The target is a Fur family transcriptional regulator.

Target sequence: MKYTNQRIEILEFLKEFDGHPTVDDVYEGVRKKLTRISKATVYNNLRFLAEKGLIKDVNIKGVSRFEANLVPHHHIICIGCGRISDYESEELTDYSLKIAGDIEGFEVETTDTNFYGFCKECKED

Starting minibinder sequence: GINMSVEEAKKMAEQMLRELESLRDAFFKNGKTKKDKEDALDLADNIQEFLENNDVGDDKERYMKRLERITREVEND

Structure prediction before any mutation:
């Protein structure tokens, strides 16, 4: 796999971004250094990096958000506004993998849990 | 699911090729710097990967010819 300048800049942005940026967020961030870059090129590189397992694509309601953190972890997702937060629980991860040991004909390598609900702001509606 | 329609893939290929033409033009206008050359050739590699992995319909040969021409112009300087 070749780490082009575009890919390096995208990975550095993802490592520094606090949250789960969309394609538009990544584009606005990297165009400061890569002034001629198109959104199509940003999207194509994000797809490539995700397919290679170097970043995660968290798709919610058809909108992709990206993160560079590959350590197994969980997400709290607001159905109302789409806000994503991280939730850490080694206990949940370990227990999920233990139960997955019973899955026939399938070797589980990793697991993540998405919790869907409504944040305080959306619940008050 | 990141499946792209032929029409979407054509639009993306066109945008990336226009970006590459802009980088080629900048390379020649800015004194053929090593950075501008690397940026153009890196994008050319990305476009080739895209065209090999996505269906752009009947435009694939035309896009590949554009890509090869620009790549040759930049590599030979």
């Amino acid at each position: 796999m070749k780490y082009t300048n575009q890919r390096i800049e995208i990975l550095e942005f993802l490592k520094e971004f606090d949250g789960h940026p969309t394609v538009d967020d990544v584009y606005e961030g990297v165009r400061k250094k890569l002034t001629r870059i198109s959104k199509a090129t940003v999207y194509n590189n994000l797809r490539f990096l995700a397919e290679k397992g170097l970043i995660k694509d968290v798709n919610i309601k058809g909108v992709s958000r990206f993160e560079a953190n590959l350590v197994p972890h969980h997400h709290i997702i607001c159905i109302g506004c789409g806000r994503i937060s991280d939730y850490e629980s080694e206990e949940l991860t370990d227990y999920s993998l233990k139960i997955a040991g019973d899955i026939e004909g399938f070797e589980v390598e990793t697991t993540d849990t998405n919790f869907y609900g409504f944040c305080k702001e959306c619940k008050e509606d | 699911g990141i499946n792209m329609s032929v029409e979407e893939a054509k639009k993306m290929a066109e945008q990336m090729l226009r970006e590459l033409e802009s980088l080629r033009d900048a390379f020649f206008k800015n004194g053929k710097t090593k950075k501008d050359k690397e940026d153009a050739l890196d994008l050319a590699d990305n476009i080739q990967e895209f065209l090999e992995n996505n269906d752009v319909g009947d435009d694939k040969e035309r896009y590949m010819k554009r890509l090869e021409r620009i790549t040759r112009e930049v590599e030979n300087d």

All structures and outcomes here are computed predictions about the binding interface, not measurements.

## Candidate 1: Ile2→Phe

The binder's Ile2, in a loop, rests against target Arg47. Is predicted binding impaired by Ile2→Phe?

No, it is preserved. The ring only grazes Arg47 and seems to add little. The starting design remains the current lead.

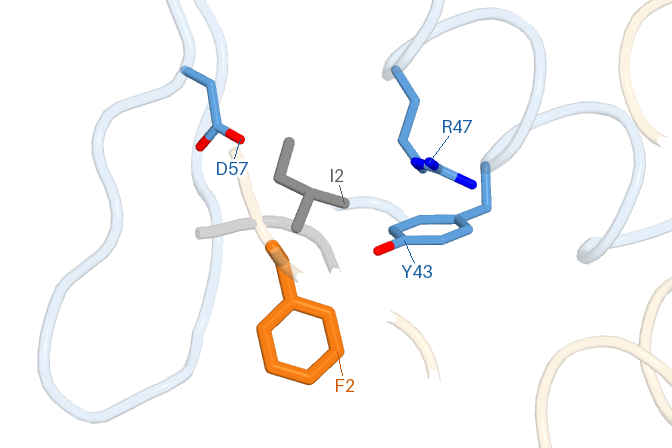
Ile2→Phe, with the old side chain gray, the new one orange, and target Tyr43, Arg47 and Asp57 blue. Each close-up shows one of several predicted models, with close polar atoms joined by dashes; the description keeps to bonds found in a majority of the models.

## Candidate 2: Asn54→His

The binder's loop residue Asn54 hydrogen-bonds to target Arg47. Does Asn54→His gain or lose predicted affinity?

It loses a great deal. No reliable bound arrangement emerges, so the cause is uncertain, though the rigid ring may fit poorly beside Arg47.

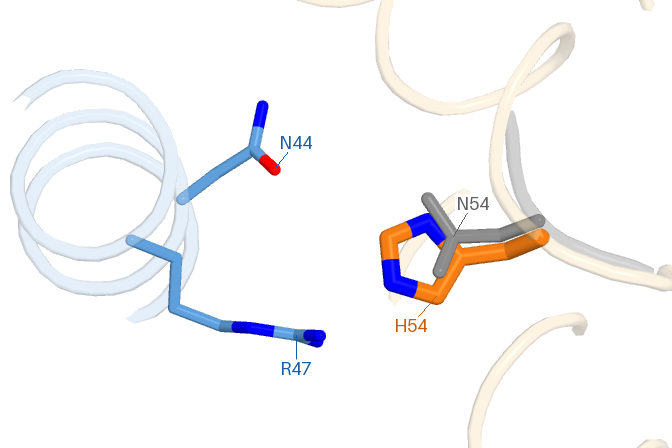
Asn54→His beside target Asn44 and Arg47.

## Candidate 3: Ser22→Tyr

Ser22, on binder helix 1, hydrogen-bonds to target Arg36. Is the Ser22→Tyr variant predicted to bind more strongly?

No, it appears to bind far more weakly and cannot be placed with confidence. Tyrosine may be too bulky for this spot.

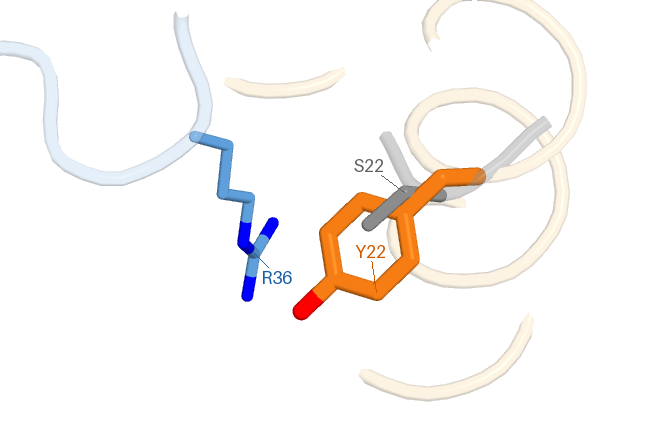
Ser22→Tyr beside target Arg36.

## Candidate 4: Glu19→Leu

Glu19, on binder helix 1, lies along target Arg36, Ile37 and Ser38, hydrogen-bonding to the Ser38 backbone and the Ser38 and Thr41 side chains. Does Glu19→Leu sacrifice binding strength?

Yes, predicted strength falls, and the binder's placement becomes uncertain. Leucine's side chain cannot accept hydrogen bonds, which probably explains the loss.

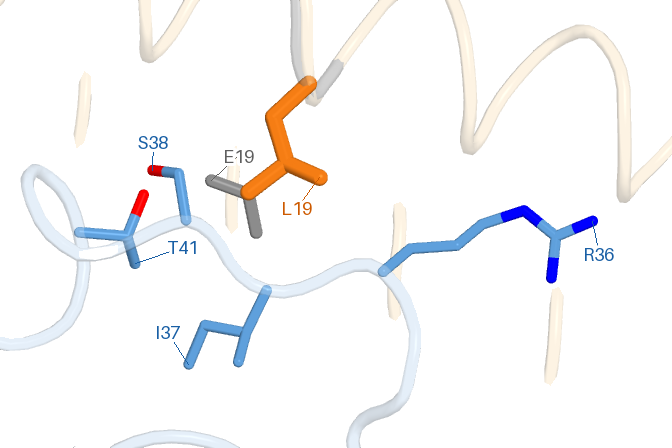
Leu19 of the Glu19→Leu variant, laid onto the earlier pose, with target Arg36, Ile37, Ser38 and Thr41.

## Candidate 5: Asn46→Tyr

Asn46, on binder helix 2, hydrogen-bonds to target Arg7. Would one anticipate weaker binding with Asn46→Tyr?

Yes, much weaker binding is expected. The complex is not dependably modelled, but a large ring may crowd a site suited to a small polar group.

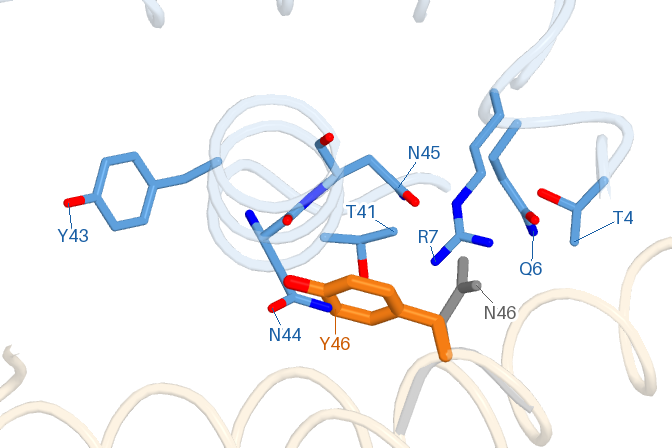
Asn46→Tyr overlaid on the earlier pose, near target Thr4, Gln6, Arg7 and Thr41.

## Candidate 6: Ala26→Asp

Ala26, on binder helix 1, touches target Arg36. Is modelled binding impaired by Ala26→Asp?

Not at all; it is enhanced. Aspartate forms a salt bridge with Arg36, and pairing these opposite charges plausibly helps in this design. This candidate becomes the current lead.

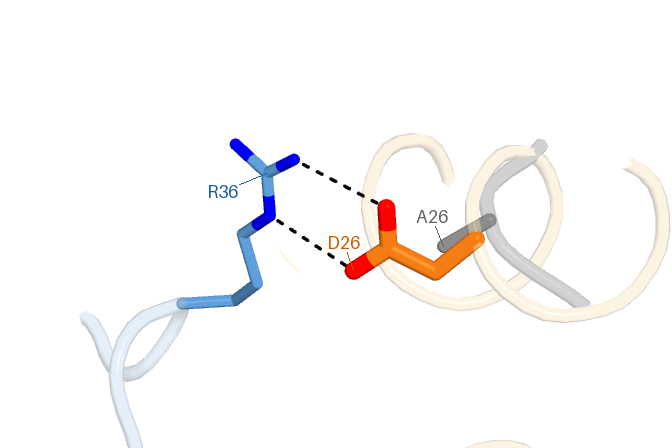
Ala26→Asp beside target Arg36.

## Candidate 7: Met12→Trp

Met12, on binder helix 1, nestles against target Ala40, Tyr43 and Asn44. Does Met12→Trp gain or lose affinity?

Predicted affinity drops sharply, leaving no convincing complex. Flexible methionine may follow the surface of the target helix in a way that broad, stiff tryptophan cannot.

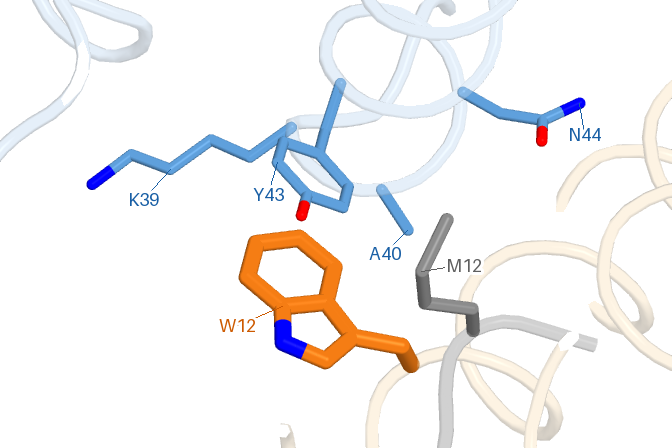
Met12→Trp with target Lys39, Ala40, Tyr43 and Asn44.

## Candidate 8: Met16→Ser

One turn along the binder helix, Met16 covers target Ala40, Thr41 and Asn44. Is the Met16→Ser variant predicted to bind more strongly?

No, it appears to bind much more weakly, with its position unresolved. Serine is probably too short and polar to replace methionine's packing.

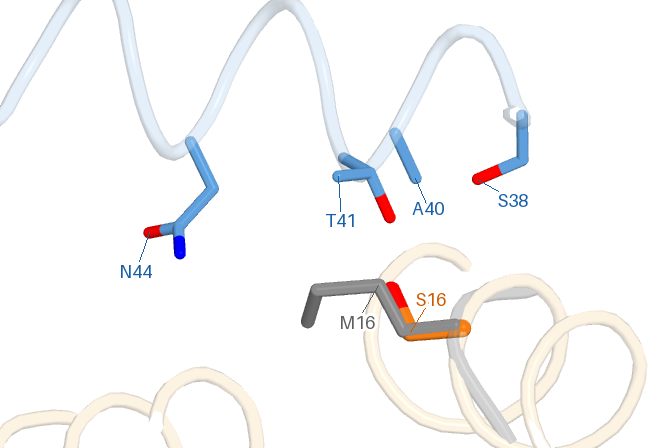
Met16→Ser laid onto the earlier pose, with target Ser38, Ala40, Thr41 and Asn44.

## Candidate 9: Glu19→Arg

In the current lead, Glu19 still hydrogen-bonds to target Ser38 and Thr41. Does Glu19→Arg sacrifice binding strength?

Yes, the computed loss is large, and no trustworthy arrangement results. Arginine donates hydrogen bonds where an acceptor seems needed, and target Arg36 may repel its positive charge.

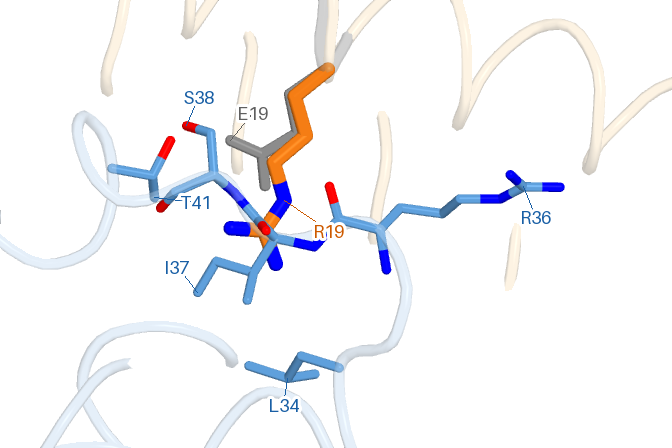
Glu19→Arg overlaid on the earlier pose, with target Arg36, Ile37, Ser38 and Thr41.

## Candidate 10: Gln15→Glu

Gln15, on binder helix 1, touches target Ser38 and Ala40 and hydrogen-bonds to the Ala40 backbone. Would one anticipate weaker binding with Gln15→Glu?

No, better binding is expected. Glutamate keeps those contacts and adds a hydrogen bond to the backbone of target Lys39, while binder Met4 now meets target Tyr43. The exposed backbone NH groups at the start of a helix suit a negative charge, which likely explains the gain. The current lead now carries Glu15 and Asp26.

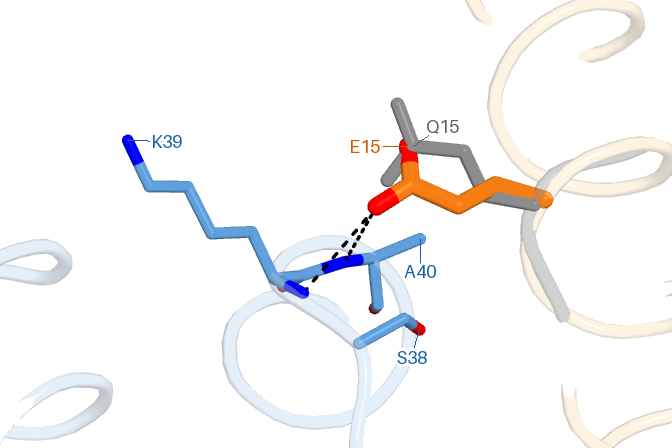
Gln15→Glu with target Ser38, Lys39 and Ala40.

## Candidate 11: Glu19→Asn

The binder's Glu19 spans target Arg36 to Ser38, with hydrogen bonds to Ser38 and Thr41. Is predicted binding impaired by Glu19→Asn?

Yes, severely, and the bound geometry is left in doubt. Polarity alone seems insufficient, since asparagine lacks both glutamate's reach and its charge.

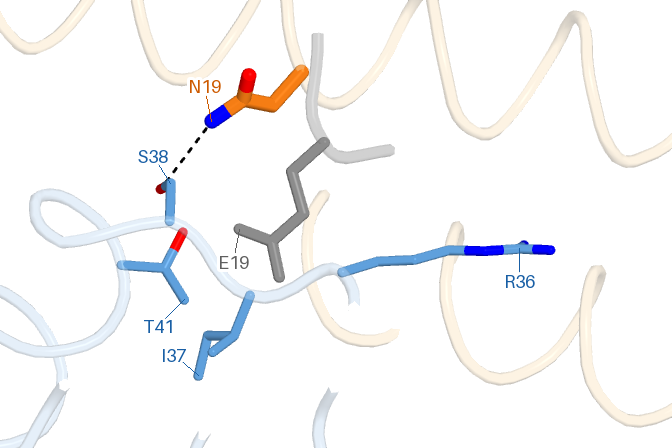
Glu19→Asn with target Arg36, Ile37, Ser38 and Thr41.

## Candidate 12: Asp45→Tyr

Asp45, on binder helix 2, forms a salt bridge with target Lys2. Does Asp45→Tyr gain or lose affinity?

It gains predicted affinity. The ring lies against target Lys2 and Thr4. This broader packing apparently outweighs losing both the salt bridge and binder Ser22's hydrogen bond to target Arg36. Tyr45 joins Glu15 and Asp26 in the current lead.

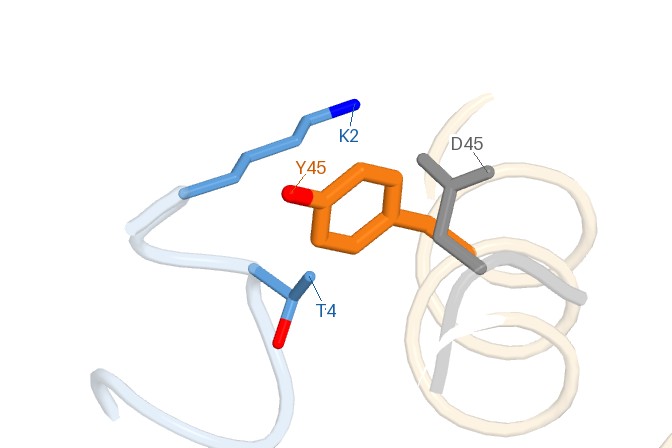
Asp45→Tyr with target Lys2 and Thr4.

## Candidate 13: Ile2→Phe

In the current lead, Ile2 has no consistent contact with the target. Is Ile2→Phe predicted to strengthen binding in this setting?

No, binding appears comparable. The ring reaches target Tyr43, but the contact may be too peripheral to matter. Ile2 stays.

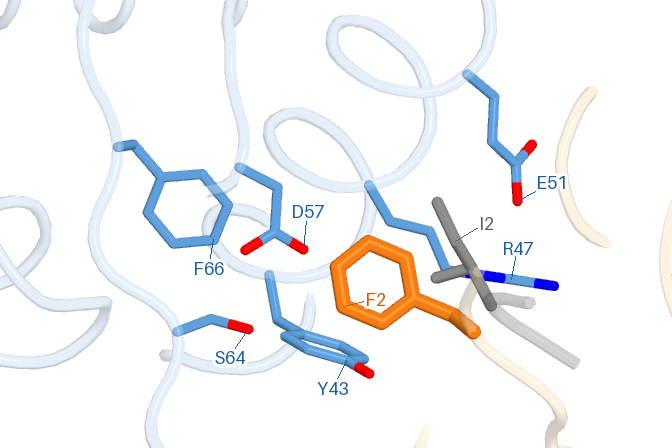
Ile2→Phe with target residues including Tyr43, Arg47 and Phe66.

## Candidate 14: Asn54→Met

The binder's Asn54 still hydrogen-bonds from its loop to target Arg47. Does Asn54→Met sacrifice binding strength?

No, predicted strength is preserved. Methionine only brushes Arg47, and binder Met4 loses its contact with that residue. The hydrogen bond thus seems dispensable, suggesting that histidine's earlier penalty came from its shape or chemistry. The current lead is unchanged.

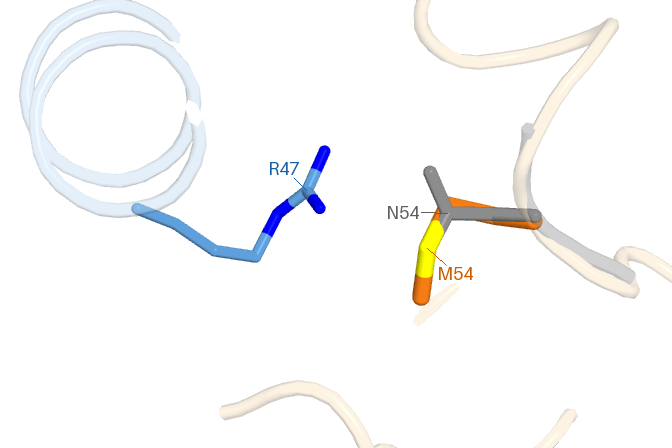
Asn54→Met beside target Arg47.

## Candidate 15: Leu43→Arg

Leu43, on binder helix 2, sits against target Thr41. Would one anticipate weaker binding with Leu43→Arg?

Yes, weaker binding is expected. Arginine leaves Thr41 to hydrogen-bond with target Gln6 and the Thr35 backbone. Binder Leu23 and Asp42 gain contacts, but binder Glu15 and Asp39 lose hydrogen bonds to target Lys39 and Gln6, respectively. The new contacts probably fail to repay those losses and the missing nonpolar packing.

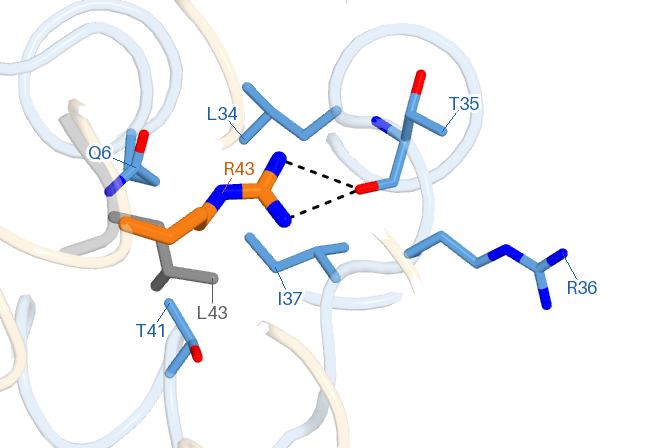
Leu43→Arg with target residues including Gln6, Thr35 and Thr41.

## Candidate 16: Ile2→Trp

The binder's loop residue Ile2 remains without a steady partner on the target. Is modelled binding impaired by Ile2→Trp?

No, it is about the same. Tryptophan touches target Tyr43 and Arg47 while binder Met4 loses contact with Arg47, so the changes may cancel. The mutation is not kept.

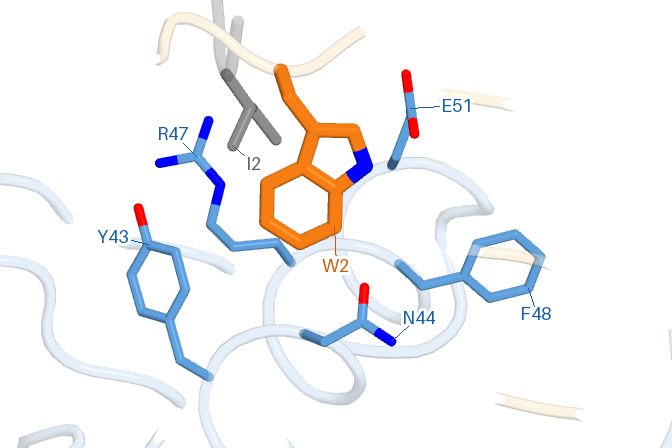
Ile2→Trp with target residues including Tyr43, Asn44 and Arg47.

## Candidate 17: Asp26→Ala

Asp26, on binder helix 1, forms a salt bridge with target Arg36. Does reverting it with Asp26→Ala gain or lose affinity?

Neither; predicted affinity is conserved. Alanine simply rests against Arg36 again. The bridge may matter less with Glu15 and Tyr45 present, although the contacts do not show why. The current lead keeps Asp26.

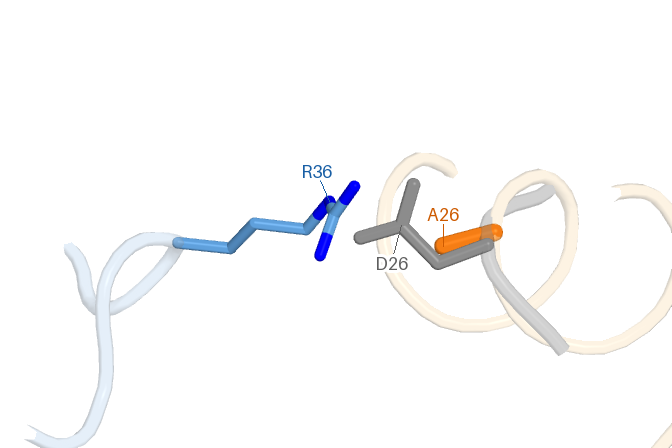
Asp26→Ala beside target Arg36.

## What the predictions favor

The best design overall is candidate 12, which combines Gln15→Glu, Ala26→Asp and Asp45→Tyr and is predicted to bind far better than the start.

Its sequence: GINMSVEEAKKMAEEMLRELESLRDDFFKNGKTKKDKEDALDLAYNIQEFLENNDVGDDKERYMKRLERITREVEND

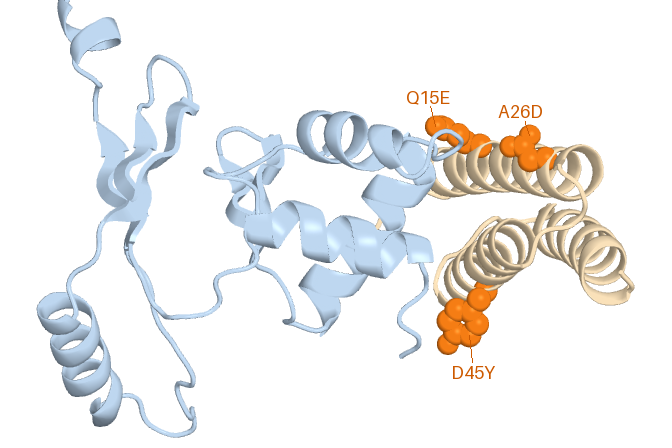
The final complex, with the target pale blue, the binder pale orange, and side chains that differ from the start as orange spheres.

On binder helix 1, the predictions favor glutamates at 15 and 19, accepting hydrogen bonds where the target's loop enters a helix, from Ser38 to Thr41. Leucine, arginine and asparagine all fall short at 19. Binder Met12 and Met16 supply flexible nonpolar packing around target Ala40 and Asn44. Aspartate at binder position 26 can help, depending on the rest of the design.

On helix 2, they favor nonpolar Leu43 against target Thr41, aromatic Tyr45 against target Lys2 and Thr4, and small, polar Asn46, which hydrogen-bonds to target Thr4 in the final design.

They disfavor large rings at binder positions 12, 22 and 46, serine at 16, arginine at 43 and histidine at 54. Aromatics at 2 and methionine at 54 are tolerated but bring no predicted gain.